The target is the heat shock protein HspQ from Alphaproteobacteria.

Target sequence: MKTAKFSIGQVVRHRLFPFRGVIFDVDPQFANTDEWYEAIPAAVRPRKDQPFYHLLAENEDTEYIAYVSEQNLLEDESGTPMRHPQLGDLFDRTADGNYAPKSQARH

Starting nanobody, numbered sequentially along the chain: QLQLVESGGGLVQAGGSMRLSCAASGSIIGYVMGWHRQAPGKQRELVAAILNGYTSYDDSVKGRFTISRDNTKNTVYLQMNSLKVEDTAVYYCARGPPFSYPYDPYWGQGTQVTVSS

This is the structural model for those sequences.
Amino acid sequence: MKTAKFSIGQVVRHRLFPFRGVIFDVDPQFANTDEWYEAIPAAVRPRKDQPFYHLLAENEDTEYIAYVSEQNLLEDESGTPMRHPQLGDLFDRTADGNYAPKSQARH
Amino acid sequence: QLQLVESGGGLVQAGGSMRLSCAASGSIIGYVMGWHRQAPGKQRELVAAILNGYTSYDDSVKGRFTISRDNTKNTVYLQMNSLKVEDTAVYYCARGPPFSYPYDPYWGQGTQVTVSS
């Protein structure tokens, strides 16, 4: 199993595009459909053989669920609160500006 | 709330050209903008997408269709050349946030393109 660079509850941002998110699940390698993968413009398609992260994501206008490769994520050290409406269902905010899973989701 | 308004469709002879426009009521910067089409009795299919200057095309339209955008007008274009009868469809503009899972964009109402022989 590959070691994931980022952890559940961590706030991350995309290297190329202006959105950020809170990690709520991790696949050790690409686990979505070929149809989804091929809809990504070819010049920005990531390699499949790395961790992929499920994000409670937001950009300026929209809160959504994103699926992003490890190579495209950076730590978001801004400390700015996330606005995603599902955050409160899954996480408590920590003092460092990241998020900790609520006790029901230990695995 | 976001509105996407397609225009430019109509009747064209095979071999001809047509340019579709999609005006968005909000920003297109940082979003995946796409053109999809649905022919009678067929499923809606992706034709072309653009994300921050990066483009992607269905194999059936490569070399004939070009997607582009004007960020100052919040408008996306589909230039269609060498049109074939099989390109006949309702063409829909779509805007979605990048790398969304599942893919669930906002859809325009569509514009009819009819290619006659």

All structures and binding changes here come from computational prediction, not laboratory measurement.

The first mutant, Tyr54Glu with Tyr101Phe, is predicted to bind much like the starting design. In CDR2, Glu54 keeps target Ala43 but gives up Phe17, Pro41 and Val44. In CDR3, Phe101 retains the main-chain hydrogen bond to target Ile65 and adds packing against Trp36. Loss and gain may cancel, and neither substitution is kept.

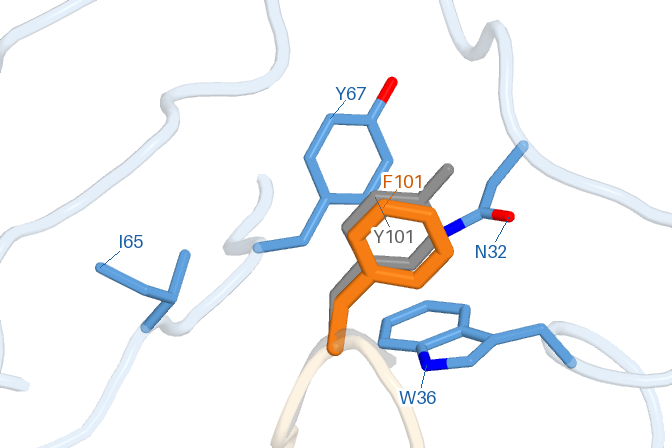
Tyr101Phe, old side chain gray and new orange, with target Asn32, Trp36, Ile65 and Tyr67 in blue. In every panel, a dashed line is a polar contact in that particular model; the text follows the consensus of the predictions, so the two can differ.

Pro102Lys probably makes a better binder in the model, and becomes the current lead. Neither residue holds a target contact, but binder Arg95 gains a salt bridge to target Asp61, and binder Tyr101 now meets target His54 and Ile65. Removing proline's constraint may let CDR3 settle differently.

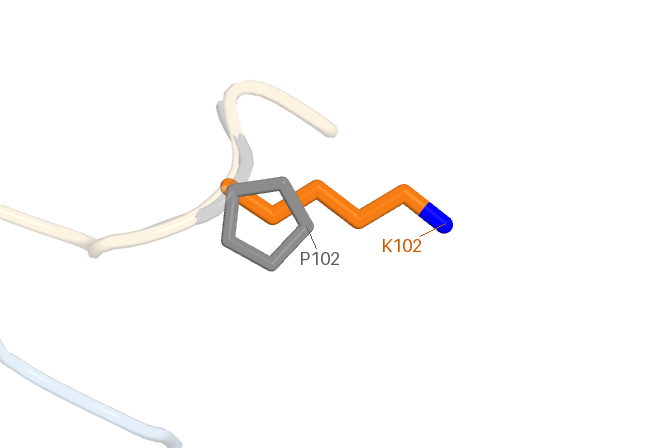
Pro102Lys, with no target residue near enough to draw.

Tyr31His with Ser100Glu is predicted to be far looser than the current lead, and has no reliable pose. In CDR1, Tyr31 had hydrogen-bonded to target Asn59, Asp61 and Thr62, while Ser100 lay against target Trp36 and Tyr64. A larger, charged glutamate may not fit there, though either substitution could be responsible.

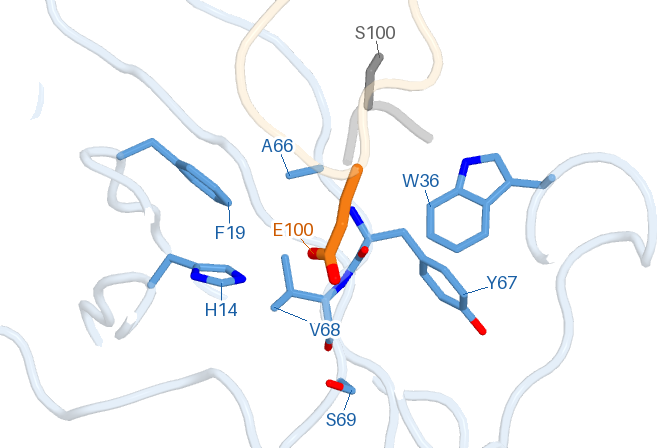
Ser100Glu laid onto the earlier pose, near target His14, Phe19, Trp36 and Tyr67.

It would seem that Gly53Asp with Gly96Trp leaves predicted affinity higher, so both carry forward. Neither position, in CDR2 and CDR3 respectively, steadily touches the target before or after. Binder Tyr31 gains packing against target Thr62 as binder Pro97 loses it, and both polar links to target Asp61 disappear. The contacts do not explain this gain.

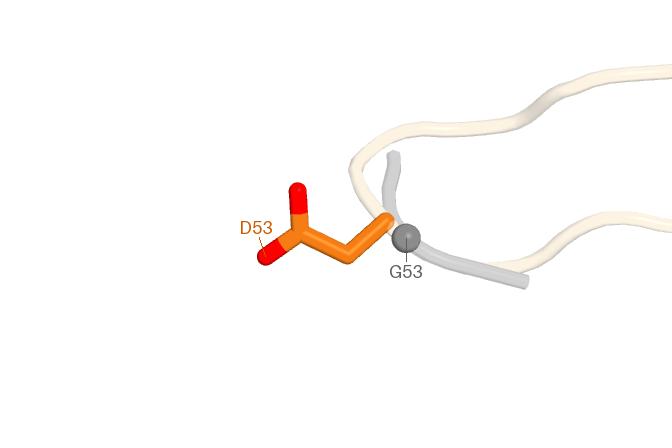
Gly53Asp, with no target residue within drawing range.

Gly30Asn with Tyr101Glu brings no clear change in computed binding and is set aside. Asn30, in CDR1, rests against target Pro18, which glycine only grazed. Glu101 loses packing with target Asn32 but hydrogen-bonds to His54, a reasonable partner for a carboxylate.

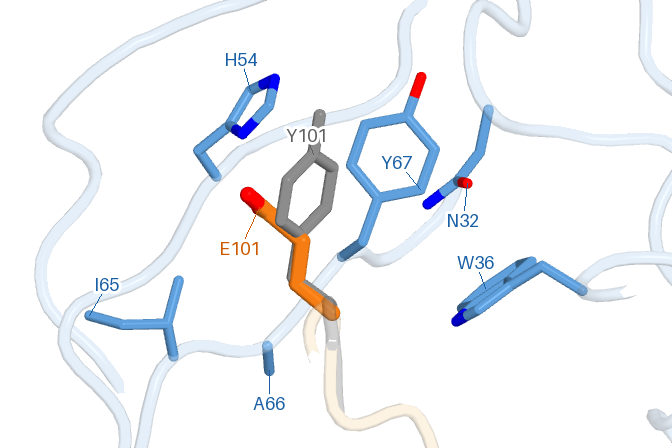
Tyr101Glu beside target Asn32, His54, Ile65 and Tyr67.

Phe99Pro with Tyr101Arg is expected to be a far worse binder, and cannot be placed with confidence. Phe99 had nestled among target His14, Phe17, Phe19, Trp36 and Ile40, its backbone paired with Tyr67. Proline offers much less surface to that largely hydrophobic patch, and arginine near target His54 may add to the cost.

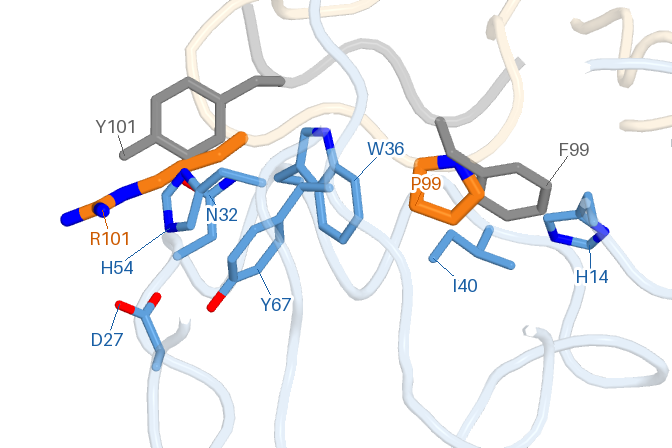
Phe99Pro and Tyr101Arg with target His14, Trp36, His54 and Tyr67.

Phe99Leu with Tyr101Trp is modelled as probably indistinguishable from the current lead, which stays. Leu99 loses target His14 and Phe17 but keeps Phe19, Trp36 and Ile40 and reaches Val68. Trp101 reproduces the tyrosine's contacts. Both backbone bonds survive, suggesting that these sites can accept other sizeable hydrophobic residues.

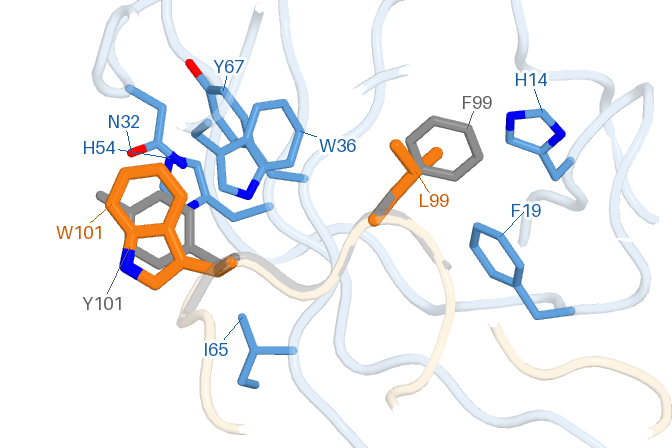
Phe99Leu and Tyr101Trp with target Phe19, Trp36, His54 and Ile65.

Tyr31Thr with Tyr54Trp appears to lower predicted affinity. The short Thr31 no longer reaches target Thr62, and Trp54 holds target Phe17, Ala43 and Val44 but loses Pro41. Binder Arg95 regains its salt bridge to target Asp61, apparently without making up the difference.

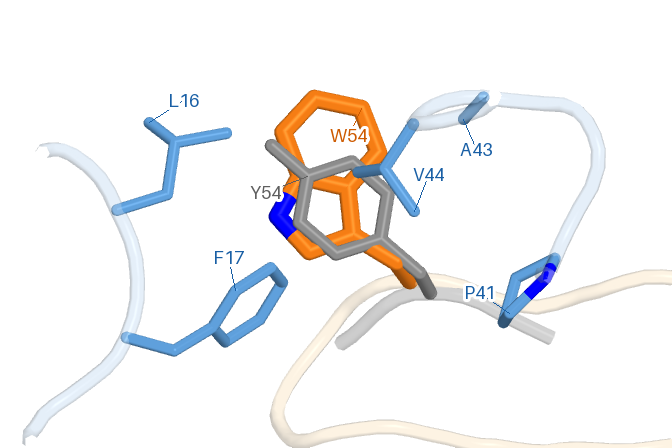
Tyr54Trp near target Phe17, Pro41, Ala43 and Val44.

Tyr101Thr alone is a predicted step back from the current lead. Threonine keeps the backbone pairing with target Ile65 and adds another hydrogen bond to that residue, but loses Asn32 and His54. It is probably too short to span this site.

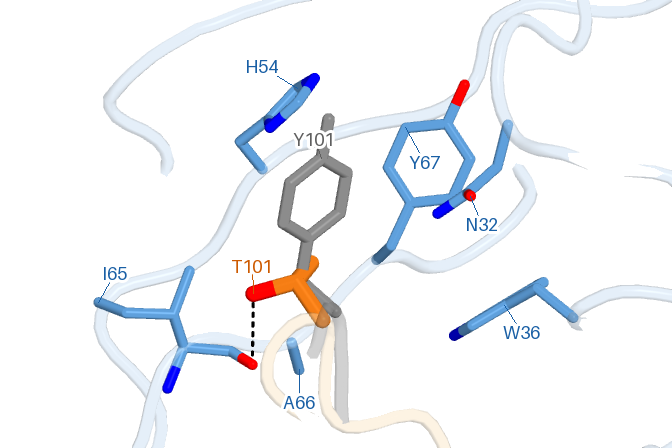
Tyr101Thr among target Asn32, His54, Ile65 and Ala66.

Tyr54Pro with Phe99Pro gives a far worse binder in the model, with no dependable pose. Two aromatic rings that both leaned on target Phe17 vanish together, and proline may also distort either loop. Their separate costs are unknown.

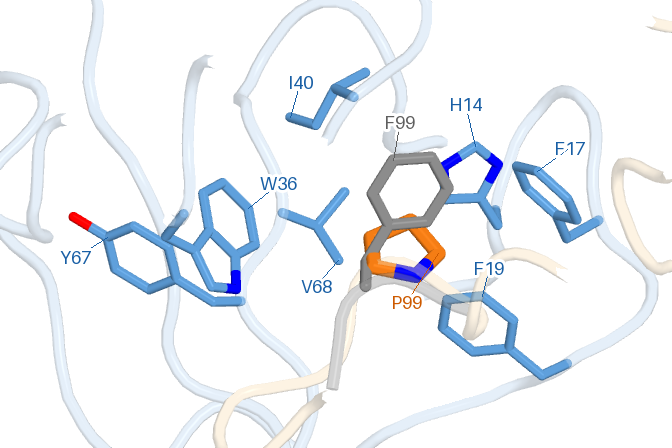
Phe99Pro with target His14, Phe17, Phe19 and Trp36.

Pro97Asn with Tyr101Glu is predicted to bind more tightly, and becomes the current lead. Asn97 stays against target Tyr64, while Glu101 hydrogen-bonds to target His54 and gains a backbone bond to Asn32. The pose shifts: binder Trp96 and Tyr103 meet the target helix at Ala39, with Tyr103 also reaching its Glu35. Meanwhile binder Tyr31 leaves target Thr62, and binder Tyr54 leaves target Phe17. Glu101 was earlier part of a neutral pair, so replacing the proline may enable the shift, but no mutant isolates that.

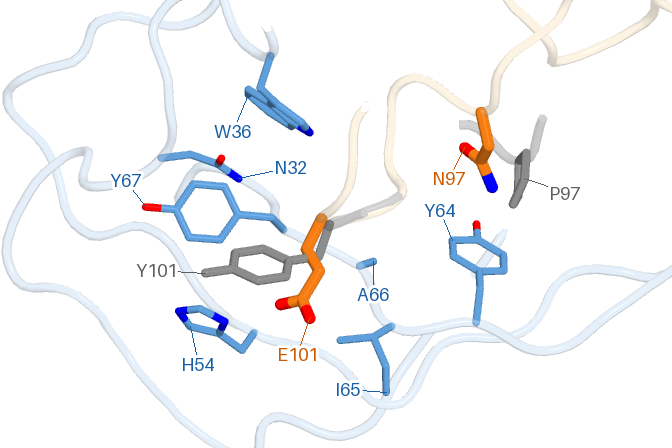
Tyr101Glu and Pro97Asn with target Asn32, His54, Tyr64 and Ile65.

It would seem that Tyr103Asp leaves computed affinity far lower. The CDR3 tyrosine had lain across target Glu35, Trp36 and Ala39; aspartate keeps none of these contacts, and binder Glu101 loses its bond to target Asn32. The helix face probably needs a broad side chain, and its Glu35 may repel another acid.

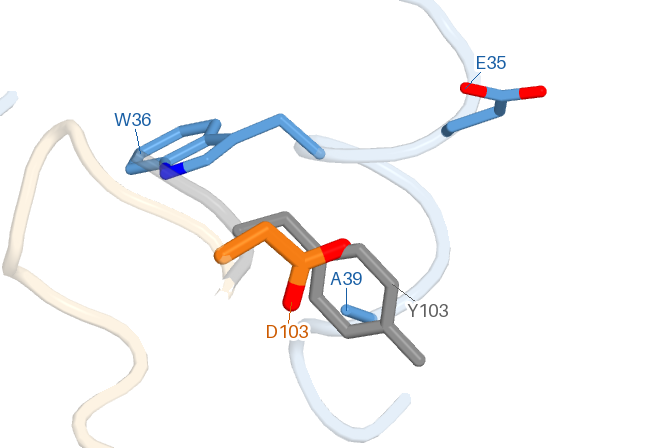
Tyr103Asp beside target Glu35, Trp36 and Ala39.

Ser56Leu with Phe99Val is a regression in modelled binding. Leu56, in CDR2, touches target Pro41 just as serine did. Val99 keeps target Phe17 and Phe19 but trades His14 for Val68. Valine may underfill the patch, although the leucine could share the blame.

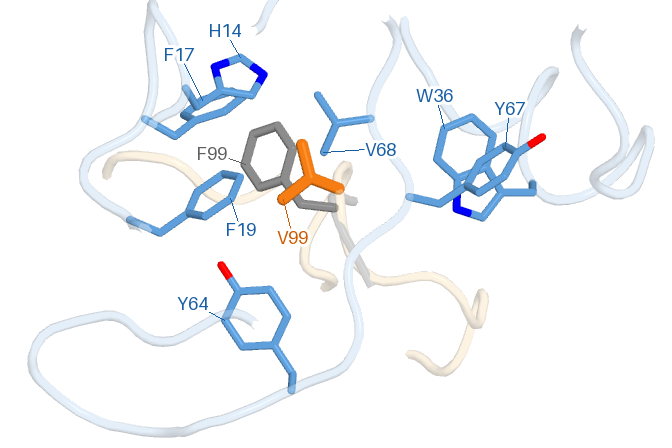
Phe99Val among target His14, Phe17, Phe19 and Val68.

Gly30Asn with Glu101Ile is expected to make a better binder, and both substitutions are kept. Asn30 rests on target Phe17 and Pro18, where glycine made no lasting contact. Ile101 exchanges the hydrogen bond to target His54 for packing, adds Tyr67 and preserves both backbone bonds. A nonpolar, strand-favoring residue plausibly suits this stretch of target sheet, but the credit cannot be divided.

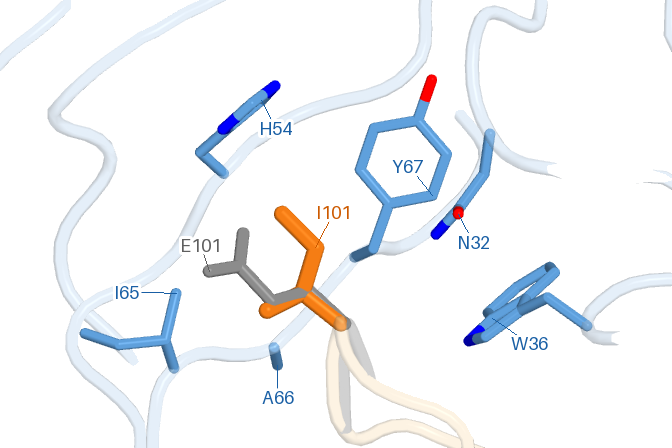
Glu101Ile with target Asn32, His54, Ile65 and Tyr67.

Tyr31Asn with Phe99Tyr is predicted to be looser than the current lead. Asn31 loses the hydrogen bond to target Asp61, while Tyr99 keeps all the phenylalanine's partners. Burying a hydroxyl among the target's rings may be costly, though the contacts do not show it.

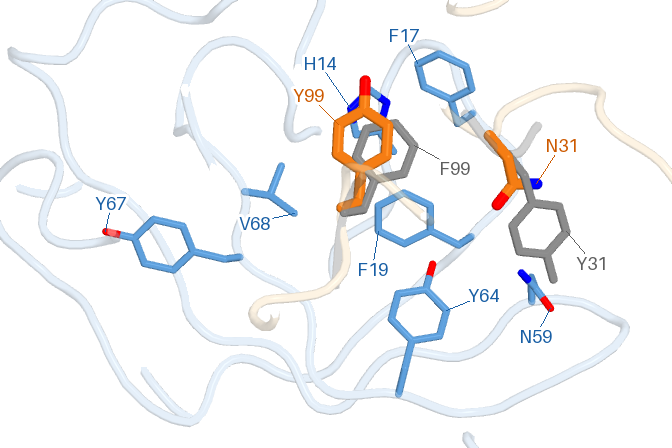
Phe99Tyr and Tyr31Asn with target His14, Phe17, Phe19 and Asn59.

Asn52Arg with Ser56Trp appears to leave modelled affinity lower. In CDR2, Arg52 bonds to the backbone of target Leu16 and lies against Phe17, which asparagine merely brushed, while Trp56 still meets only target Pro41. These contacts do not account for the decline.

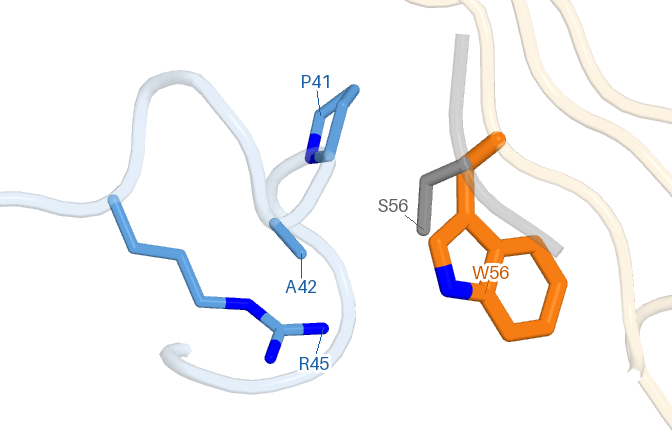
Ser56Trp near target Pro41, Ala42 and Arg45.

Tyr31Leu shows essentially no predicted change from the current lead and is not kept. The hydrogen bond to target Asp61 goes, with nothing in its place. That bond therefore looks dispensable, which casts some suspicion on Tyr99 in the earlier pairing with Asn31.

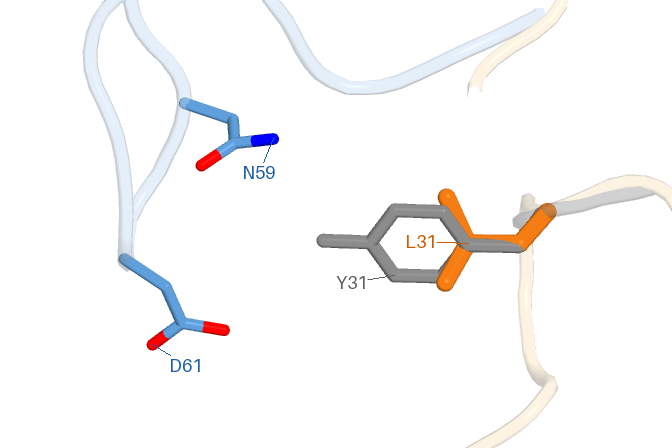
Tyr31Leu near target Asn59 and Asp61.

Asn52Ser with Phe99Pro probably makes a worse binder in the model. Ser52 has no lasting contact, and Pro99 keeps target Phe17, Phe19 and the backbone bond to Tyr67 but loses His14. Binder Tyr103 also leaves target Trp36, as binder Trp96 moves against it. Proline can thus be accommodated here, but seems a poor replacement for the aromatic ring.

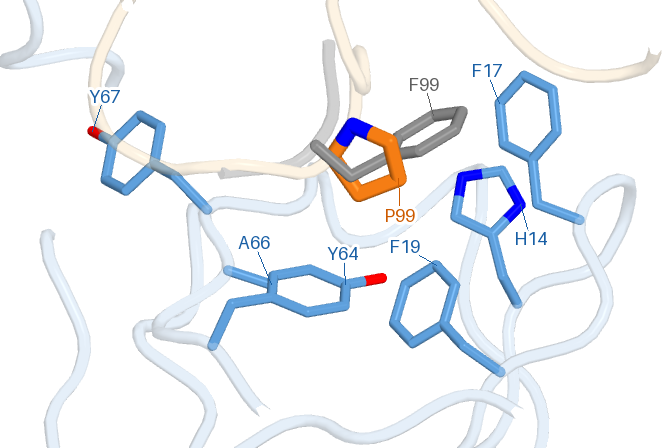
Phe99Pro among target His14, Phe17, Phe19 and Tyr67.

Asn30Thr with Phe99Ile is computed to bind more loosely than the current lead. Thr30 keeps target Pro18 but loses Phe17, whereas Ile99 retains the phenylalanine's partners and adds target Tyr64. The cost could lie in the lost CDR1 contact or in exchanging a flat ring for a branched chain.

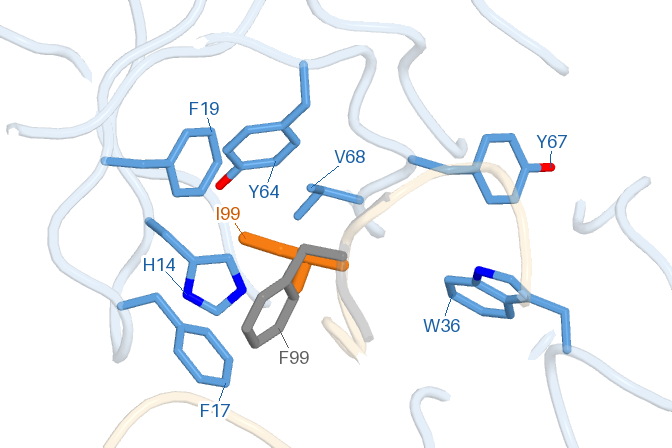
Phe99Ile with target His14, Phe17, Phe19 and Tyr64.

The best design overall, predicted to bind far better than the start, carries Gly30Asn, Gly53Asp, Gly96Trp, Pro97Asn, Tyr101Ile and Pro102Lys.

Final sequence: QLQLVESGGGLVQAGGSMRLSCAASGSIINYVMGWHRQAPGKQRELVAAILNDYTSYDDSVKGRFTISRDNTKNTVYLQMNSLKVEDTAVYYCARWNPFSIKYDPYWGQGTQVTVSS

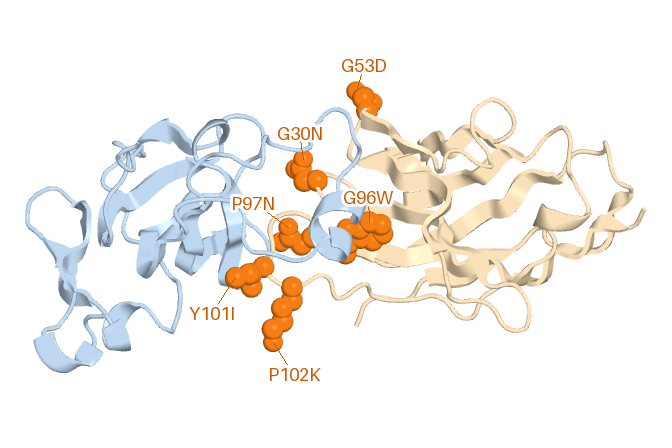
The final complex, target pale blue and binder pale orange, with side chains that differ from the start as orange spheres.

The predictions favor a binder whose CDR3 pairs with the target strand, backbone to backbone, from positions 99 and 101 to target Tyr67 and Ile65. Binder position 99 does well as phenylalanine against target His14, Phe17 and Phe19; among its replacements, all made in pairs, only leucine holds level. Position 101 accepts varied chemistry, apparently provided it reaches target His54, and ends as isoleucine. Binder Tyr103, across the target helix at Glu35, Trp36 and Ala39, has the clearest evidence of mattering. Around this core, binder Trp96 covers target Ala39, binder Asn97 meets target Tyr64, and binder Asn30 and Leu51 share target Phe17, while polar links to target Asp61 seem optional.

The predictions disfavor aspartate at binder position 103 and threonine at 101, and prefer lysine to proline at 102. Less certainly, because the substitutions come in pairs, they argue against proline at 54, 97 or 99, glutamate at 100, and bulky residues at 56.